Q: The target is a bacterial CENP-V/GFA domain-containing protein.

Target sequence: MLAATCHCKAVHIEVDAPPAAFNACQCSICRRYGALWAYYRPDEVRIAGETEFYCWGDRTLEFHRCRQCGCVTHWAPTDRTETRMAVNGRLFDPADVATVPVRGSPGPA

Starting minibinder: ESVKKMIDRYVKKLAKFAEKNKGKYDKISKEADKFMRKLRKEAKKNGLKKKEIRKEMRKFREEIYEELGDEDLYGMLYHHSFQ

Folding the sequences together gives this model.
Amino acid sequence: MLAATCHCKAVHIEVDAPPAAFNACQCSICRRYGALWAYYRPDEVRIAGETEFYCWGDRTLEFHRCRQCGCVTHWAPTDRTETRMAVNGRLFDPADVATVPVRGSPGPA
Amino acid sequence: ESVKKMIDRYVKKLAKFAEKNKGKYDKISKEADKFMRKLRKEAKKNGLKKKEIRKEMRKFREEIYEELGDEDLYGMLYHHSFQ
Repeated sequence: MLAATCHCKAVHIEVDAPPAAFNACQCSICRRYGALWAYYRPDEVRIAGETEFYCWGDRTLEFHRCRQCGCVTHWAPTDRTETRMAVNGRLFDPADVATVPVRGSPGPA
Repeated sequence: ESVKKMIDRYVKKLAKFAEKNKGKYDKISKEADKFMRKLRKEAKKNGLKKKEIRKEMRKFREEIYEELGDEDLYGMLYHHSFQ
């Protein structure tokens, strides 16, 4: 079990285990956020605290951020029956994820 | 070429590529993204609508997972299936 918070600590994230790797996705929105995605099934993640989200296009993914401090916390599908989500690994204490490799992917432009 | 045939061909190509490049996640993920982009482009050319395209992308990522069992690659493909 591993915990993370946004900077102001209003949002708390708990995951069942550290990820095998972070994805430093280089797609248009992800490179602007600077996010490091750790992928999970929804039942492996617990999130408490208020977020707001950005959603565009056909509105299938919600990119969440802390309502207070703005830290990007996670993305989740709009459809709650979907089987994957991601937590922004930048919210973990660096000491807790020091051995987790960061891998890149080019993603959409 | 039909999107279904392209999926079958690209799954086989990616599986061979991944075996040759075992352990090189950046290379494998880049190749997978390339195939997904080509599939999406062909699906649009064939008149598939947004929901139909997502269904085909789901099929691609599921078959890749069946072949490779790579959770990190699956998560990345899942993420990009909605973009």

All structures and binding effects here are computed predictions, not measurements.

Binder Asp72, in helix 4, forms a salt bridge with target Arg103. Is the binder worse after Asp72Met?

A: No, it is predicted to bind about the same. Methionine lies against target Ala21, Asn23, Tyr39 and Arg103, so added packing may offset the lost salt bridge. The starting design remains the parent sequence.

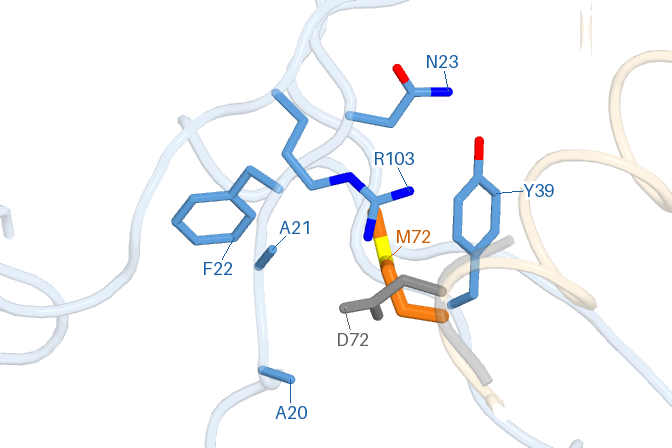
Asp72Met, old side chain gray and new orange, with target residues including Tyr39 and Arg103 in blue. Each close-up shows one of several predicted models, with close polar atoms joined by dashes; the discussion ignores those that don't recur across predictions.

Q: Binder Tyr78, in helix 4, contacts target Trp75, Glu82 and Arg84, and hydrogen-bonds to Glu82 and the Thr83 backbone. True or false: Tyr78Phe would boost affinity.

A: False; predicted affinity stays level. Phenylalanine keeps the packing and adds target Pro77, suggesting that the hydroxyl's hydrogen bonds are dispensable.

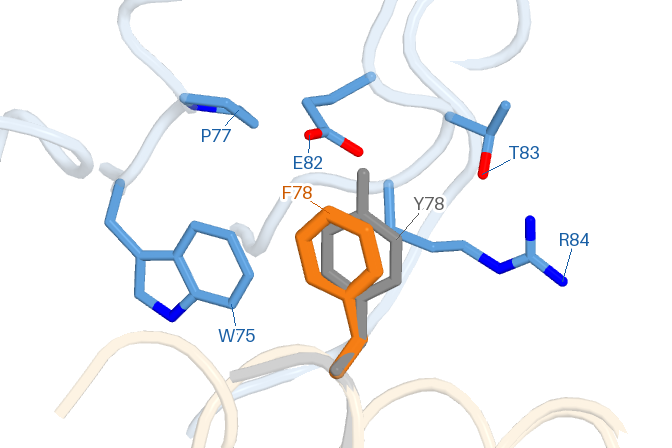
Tyr78Phe beside target Trp75, Pro77 and Glu82.

Q: At that same site, rate Tyr78Leu: helps, hurts, or neutral?

A: It helps greatly in the prediction, and joins the parent sequence. Leucine still meets target Trp75, Glu82 and Arg84. Binder Arg58 gains hydrogen bonds to target Thr81, although binder Met76 and Phe82 lose contacts. A branched hydrophobic side chain probably fits here better than a ring.

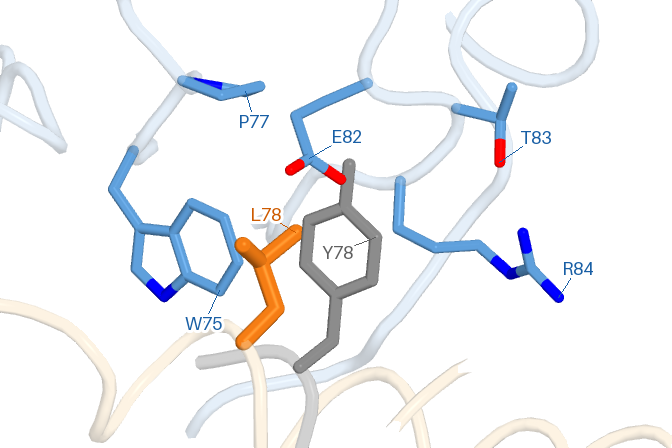
Tyr78Leu beside target Trp75, Glu82 and Arg84.

Q: Binder Tyr65, in helix 3, grazes target Arg41 and Arg84; binder Gly75, in helix 4, grazes target Tyr39 and Trp75. Could Tyr65Arg + Gly75Phe weaken the interaction?

A: Yes, it is expected to weaken it sharply. This mutant has no reliable modelled placement, so contacts cannot explain why. Phenylalanine might crowd the interface, or arginine might repel the target's arginines.

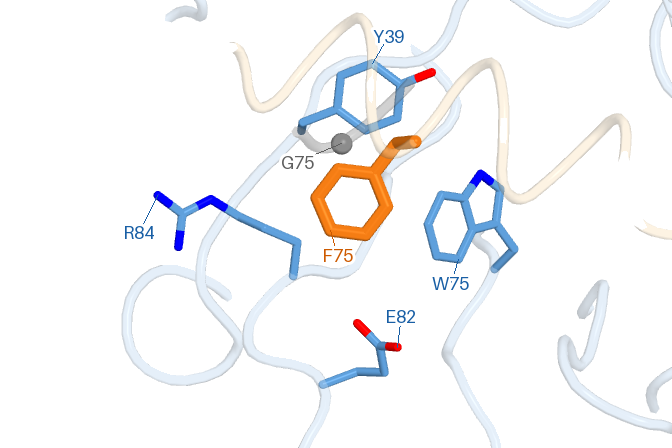
Gly75Phe near target Tyr39, Trp75 and Arg84.

Q: Binder Glu71, in helix 4, forms salt bridges with target Arg41 and Arg84. Binder Ser81, in the terminal loop, skims target Asp58 and Thr60. Is the Glu71Gln + Ser81Thr mutant a weaker or stronger partner?

A: Weaker, by prediction. Glutamine hydrogen-bonds to the target Tyr39 backbone and touches Arg84, while threonine makes no lasting contact. Losing the charge beside two arginines is a plausible cause, though neither mutation is isolated.

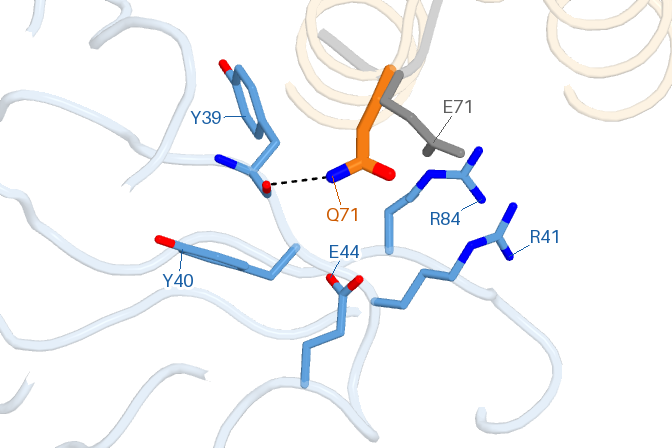
Glu71Gln with target Tyr39, Arg41 and Arg84.

Q: Binder Phe60, in helix 3, has no consistent target contact, and Gly75 only its faint ones. Is Phe60Leu + Gly75Phe a worse binder than the parent sequence?

A: Yes, it is predicted to bind far worse, again without a trustworthy placement. Both mutants carrying Gly75Phe fare badly, which points toward bulk at that position without proving it responsible.

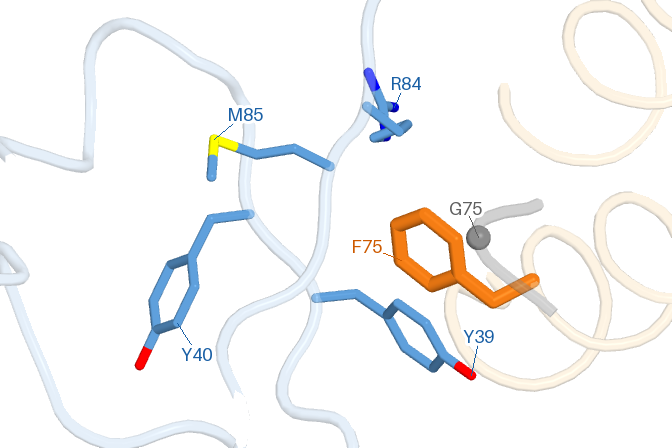
Gly75Phe near target Tyr39, Tyr40 and Arg84.

Q: Binder Phe82, in the terminal loop, rests against target Cys27, Ile29, Trp56 and Phe63. True or false: Phe82Asn would boost affinity.

A: False; computed affinity stays level, and the parent sequence keeps phenylalanine. Asparagine still touches target Trp56 and hydrogen-bonds to the Thr60 and Leu61 backbone, perhaps compensating for lost hydrophobic contact.

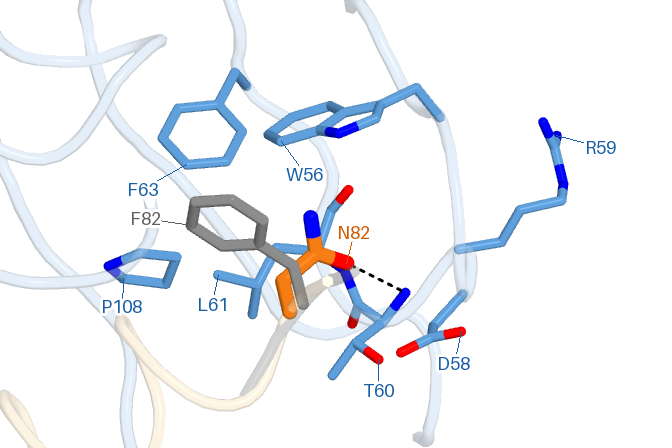
Phe82Asn with target Trp56, Thr60 and Leu61.

Q: Binder Asp26, in helix 2, brushes target Arg103 and Gly104; binder Met76, in helix 4, leans on target Tyr39. How does Asp26Glu + Met76Asp rate?

A: It hurts predicted binding. The glutamate stays peripheral. The new aspartate hydrogen-bonds to target Tyr39 and Ser105, but binder His79 loses its packing against target Trp37 and Tyr39. A charge may suit this aromatic patch poorly, though either mutation could contribute.

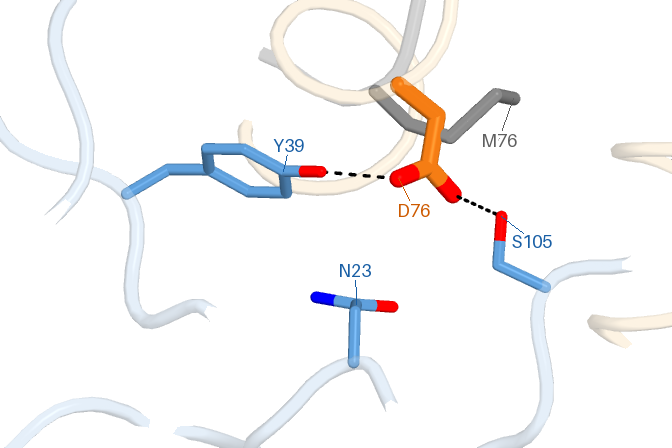
Met76Asp with target Asn23, Tyr39 and Ser105.

Q: Binder Glu71 pairs with target Arg41 and Arg84, and binder Asp72 with target Arg103. Could Glu71Asp + Asp72Tyr weaken the interaction?

A: Unlikely; it is predicted to strengthen it greatly, and both mutations enter the parent sequence. The shorter acid keeps both salt bridges, while tyrosine covers target Ala21, Asn23, Tyr39 and Arg103. Binder Asp26 also settles against target Arg103 and Gly104. Methionine at 72 reaches the same residues as tyrosine without benefit, so the gain may reflect the ring, the shorter acid, or both.

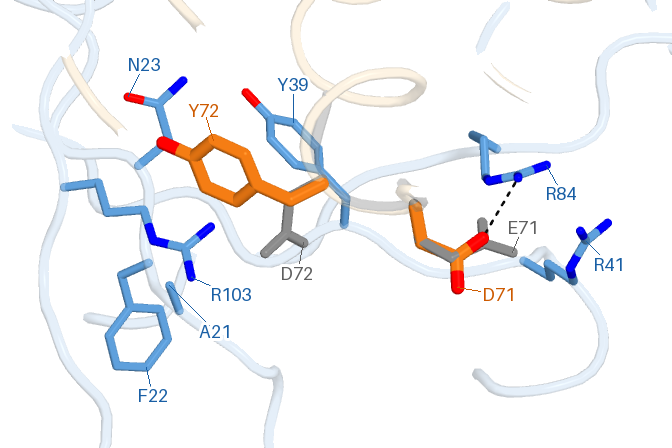
Glu71Asp + Asp72Tyr with target Tyr39, Arg41, Arg84 and Arg103.

Q: Binder Phe82 now contacts target Cys27, Ile29, Trp56 and Pro108. In this background, is the Phe82Asn mutant a weaker or stronger partner?

A: Apparently neither, as modelled, so phenylalanine stays. Asparagine touches target Trp56 and Leu61 and hydrogen-bonds to Thr60. Polar contacts again seem able to stand in for the ring.

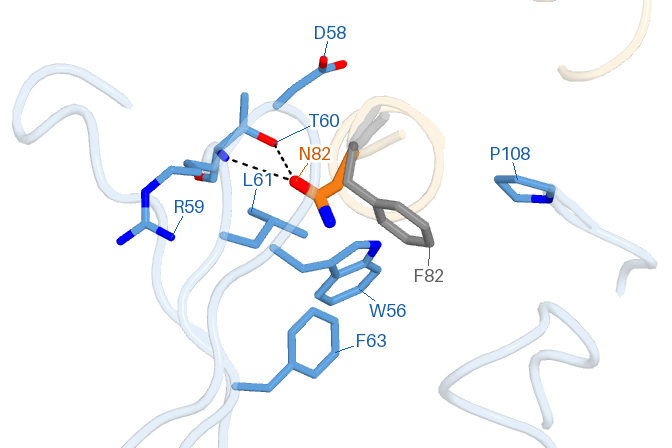
Phe82Asn near target Trp56, Thr60 and Pro108.

Q: Binder Met76 lies against target Tyr39 and Ser105. Is the binder worse after Met76Asp alone?

A: Yes, predicted binding is far worse. Aspartate hydrogen-bonds to target Asn23, Tyr39 and Ser105, while binder His79 loses its hydrogen bond to that tyrosine. The new bonds probably cannot repay the cost of stripping water from a charge and giving up methionine's packing.

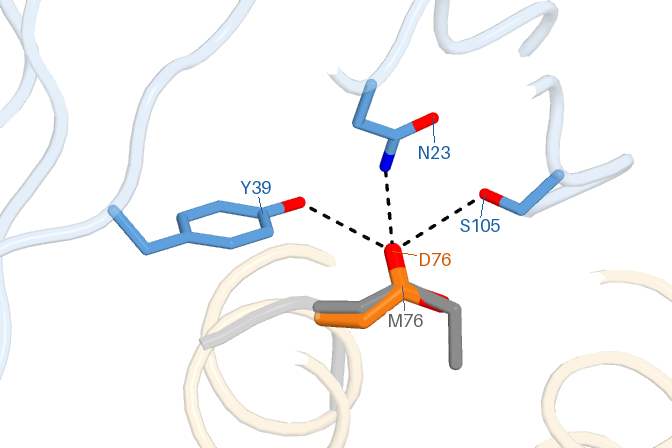
Met76Asp beside target Asn23, Tyr39 and Ser105.

Q: Binder Tyr72 covers target Ala21, Asn23, Tyr39 and Arg103. True or false: Tyr72Glu would boost affinity.

A: False; predicted affinity goes down. Glutamate only skims target Ala20, Ala21 and Tyr39, and forms no salt bridge with Arg103. Since binder Asp71 is retained, the tyrosine appears to contribute in its own right.

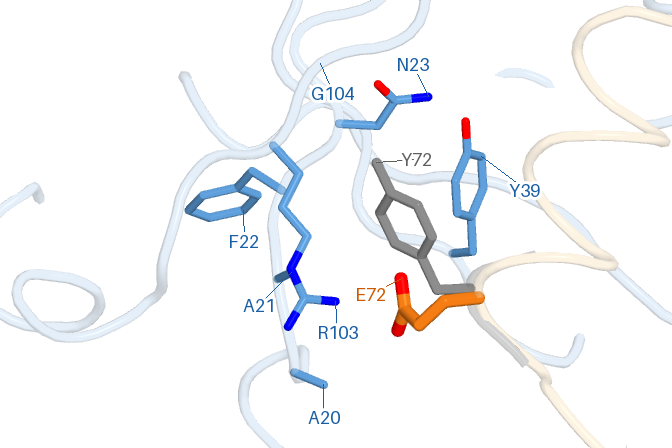
Tyr72Glu with target Ala21, Tyr39 and Arg103.

Q: Binder Tyr65 now hydrogen-bonds to target Arg41, and binder Gly75 lightly meets target Tyr39, Trp75 and Arg84. Does Tyr65Phe + Gly75Pro help, hurt, or do neither?

A: It hurts badly in the prediction. Phenylalanine contacts target Arg84, and proline meets target Asn23 and Tyr39. Target Arg41 loses both the hydrogen bond and its salt bridge with binder Asp71. Proline may distort helix 4, but the missing hydroxyl could also matter.

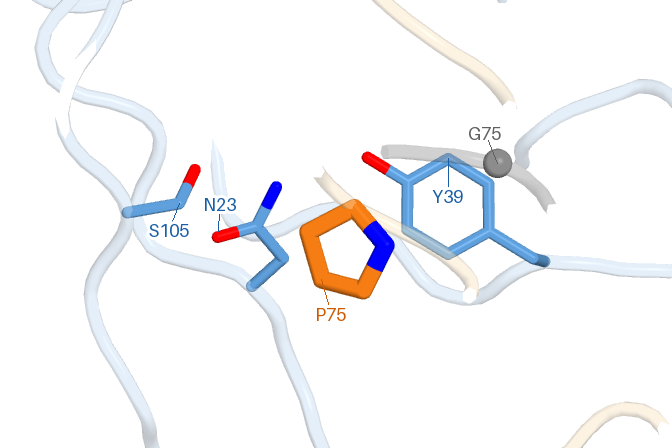
Gly75Pro near target Asn23 and Tyr39, with the old binder overlaid on the new pose.

Q: Binder Leu78 nestles among target Leu61, Trp75, Glu82 and Arg84. Could Leu78Ala weaken the interaction?

A: Yes, a large weakening is expected. The binder shifts, leaving alanine only glancing contacts, including target Tyr39 and Trp75, and binder Arg58 loses its bond to the target Thr81 backbone. Alanine seems too small for a site where aromatic rings also fit less well than leucine.

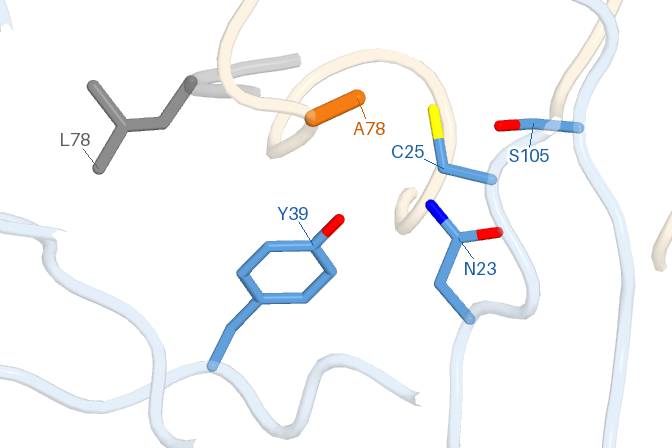
Leu78Ala near target Asn23, Cys25 and Tyr39, with the old binder overlaid on the new pose.

Q: Binder Arg61, in helix 3, forms a salt bridge with target Glu82. Is the Arg61Lys mutant a weaker or stronger partner?

A: Much weaker, the prediction suggests. Lysine keeps the charge but holds no stable target contact. Arginine's longer reach and broad hydrogen-bonding tip may be what this bridge requires.

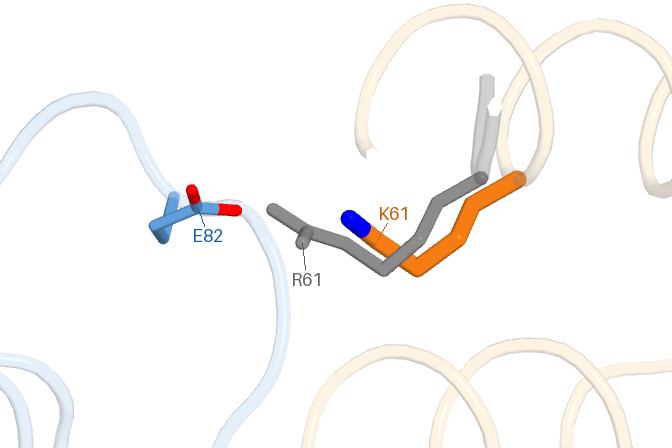
Arg61Lys with target Glu82.

Q: Binder Tyr72 spans target Ala21, Asn23, Tyr39 and Arg103, while binder Met76 meets target Tyr39 and Ser105. Is the binder worse after Tyr72Val + Met76Leu?

A: Yes, it is predicted to bind far worse. Valine retains only target Ala21 and Arg103, and leucine scarcely reaches target Asn23 and Tyr39. Both loosen contact with that tyrosine, so shape probably matters beyond hydrophobicity, though their effects cannot be separated.

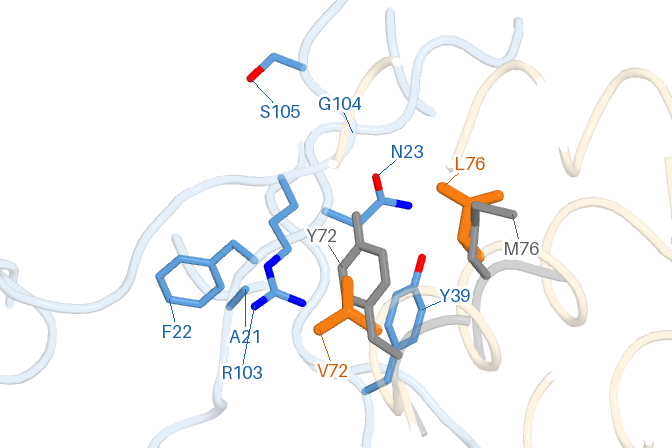
Tyr72Val + Met76Leu with target Ala21, Asn23, Tyr39 and Arg103.

Q: Which design ranks best overall?

A: The one carrying Glu71Asp + Asp72Tyr + Tyr78Leu. It has a confidently modelled interface and is predicted to bind far better than the start.

Its sequence: ESVKKMIDRYVKKLAKFAEKNKGKYDKISKEADKFMRKLRKEAKKNGLKKKEIRKEMRKFREEIYEELGDDYLYGMLLHHSFQ

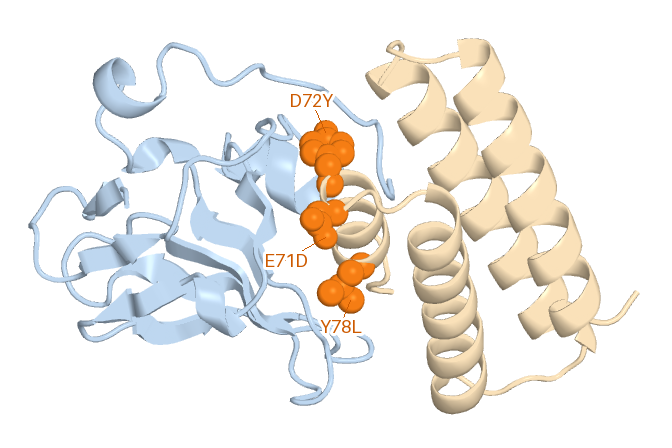
The whole complex, target pale blue and binder pale orange, with Glu71Asp + Asp72Tyr + Tyr78Leu as orange spheres.

Q: What does this target want from a binder?

A: The predictions favor a closely fitted helix 4: leucine at binder position 78 against target Trp75, and tyrosine at 72 and methionine at 76 against target Tyr39. Around these, they favor an acid at binder position 71 for target Arg41 and Arg84, and arginine at binder position 61 for target Glu82. Binder Arg58, His79 and His80 also make extensive contacts, though no mutant tests them. Binder position 82 accepts phenylalanine or asparagine.

In the binder, the predictions argue against alanine or a ring at 78, aspartate at 76, glutamate at 72 and lysine at 61. Keeping glycine at 75 and the charge at 71 also looks safer, although that evidence comes only from paired mutations.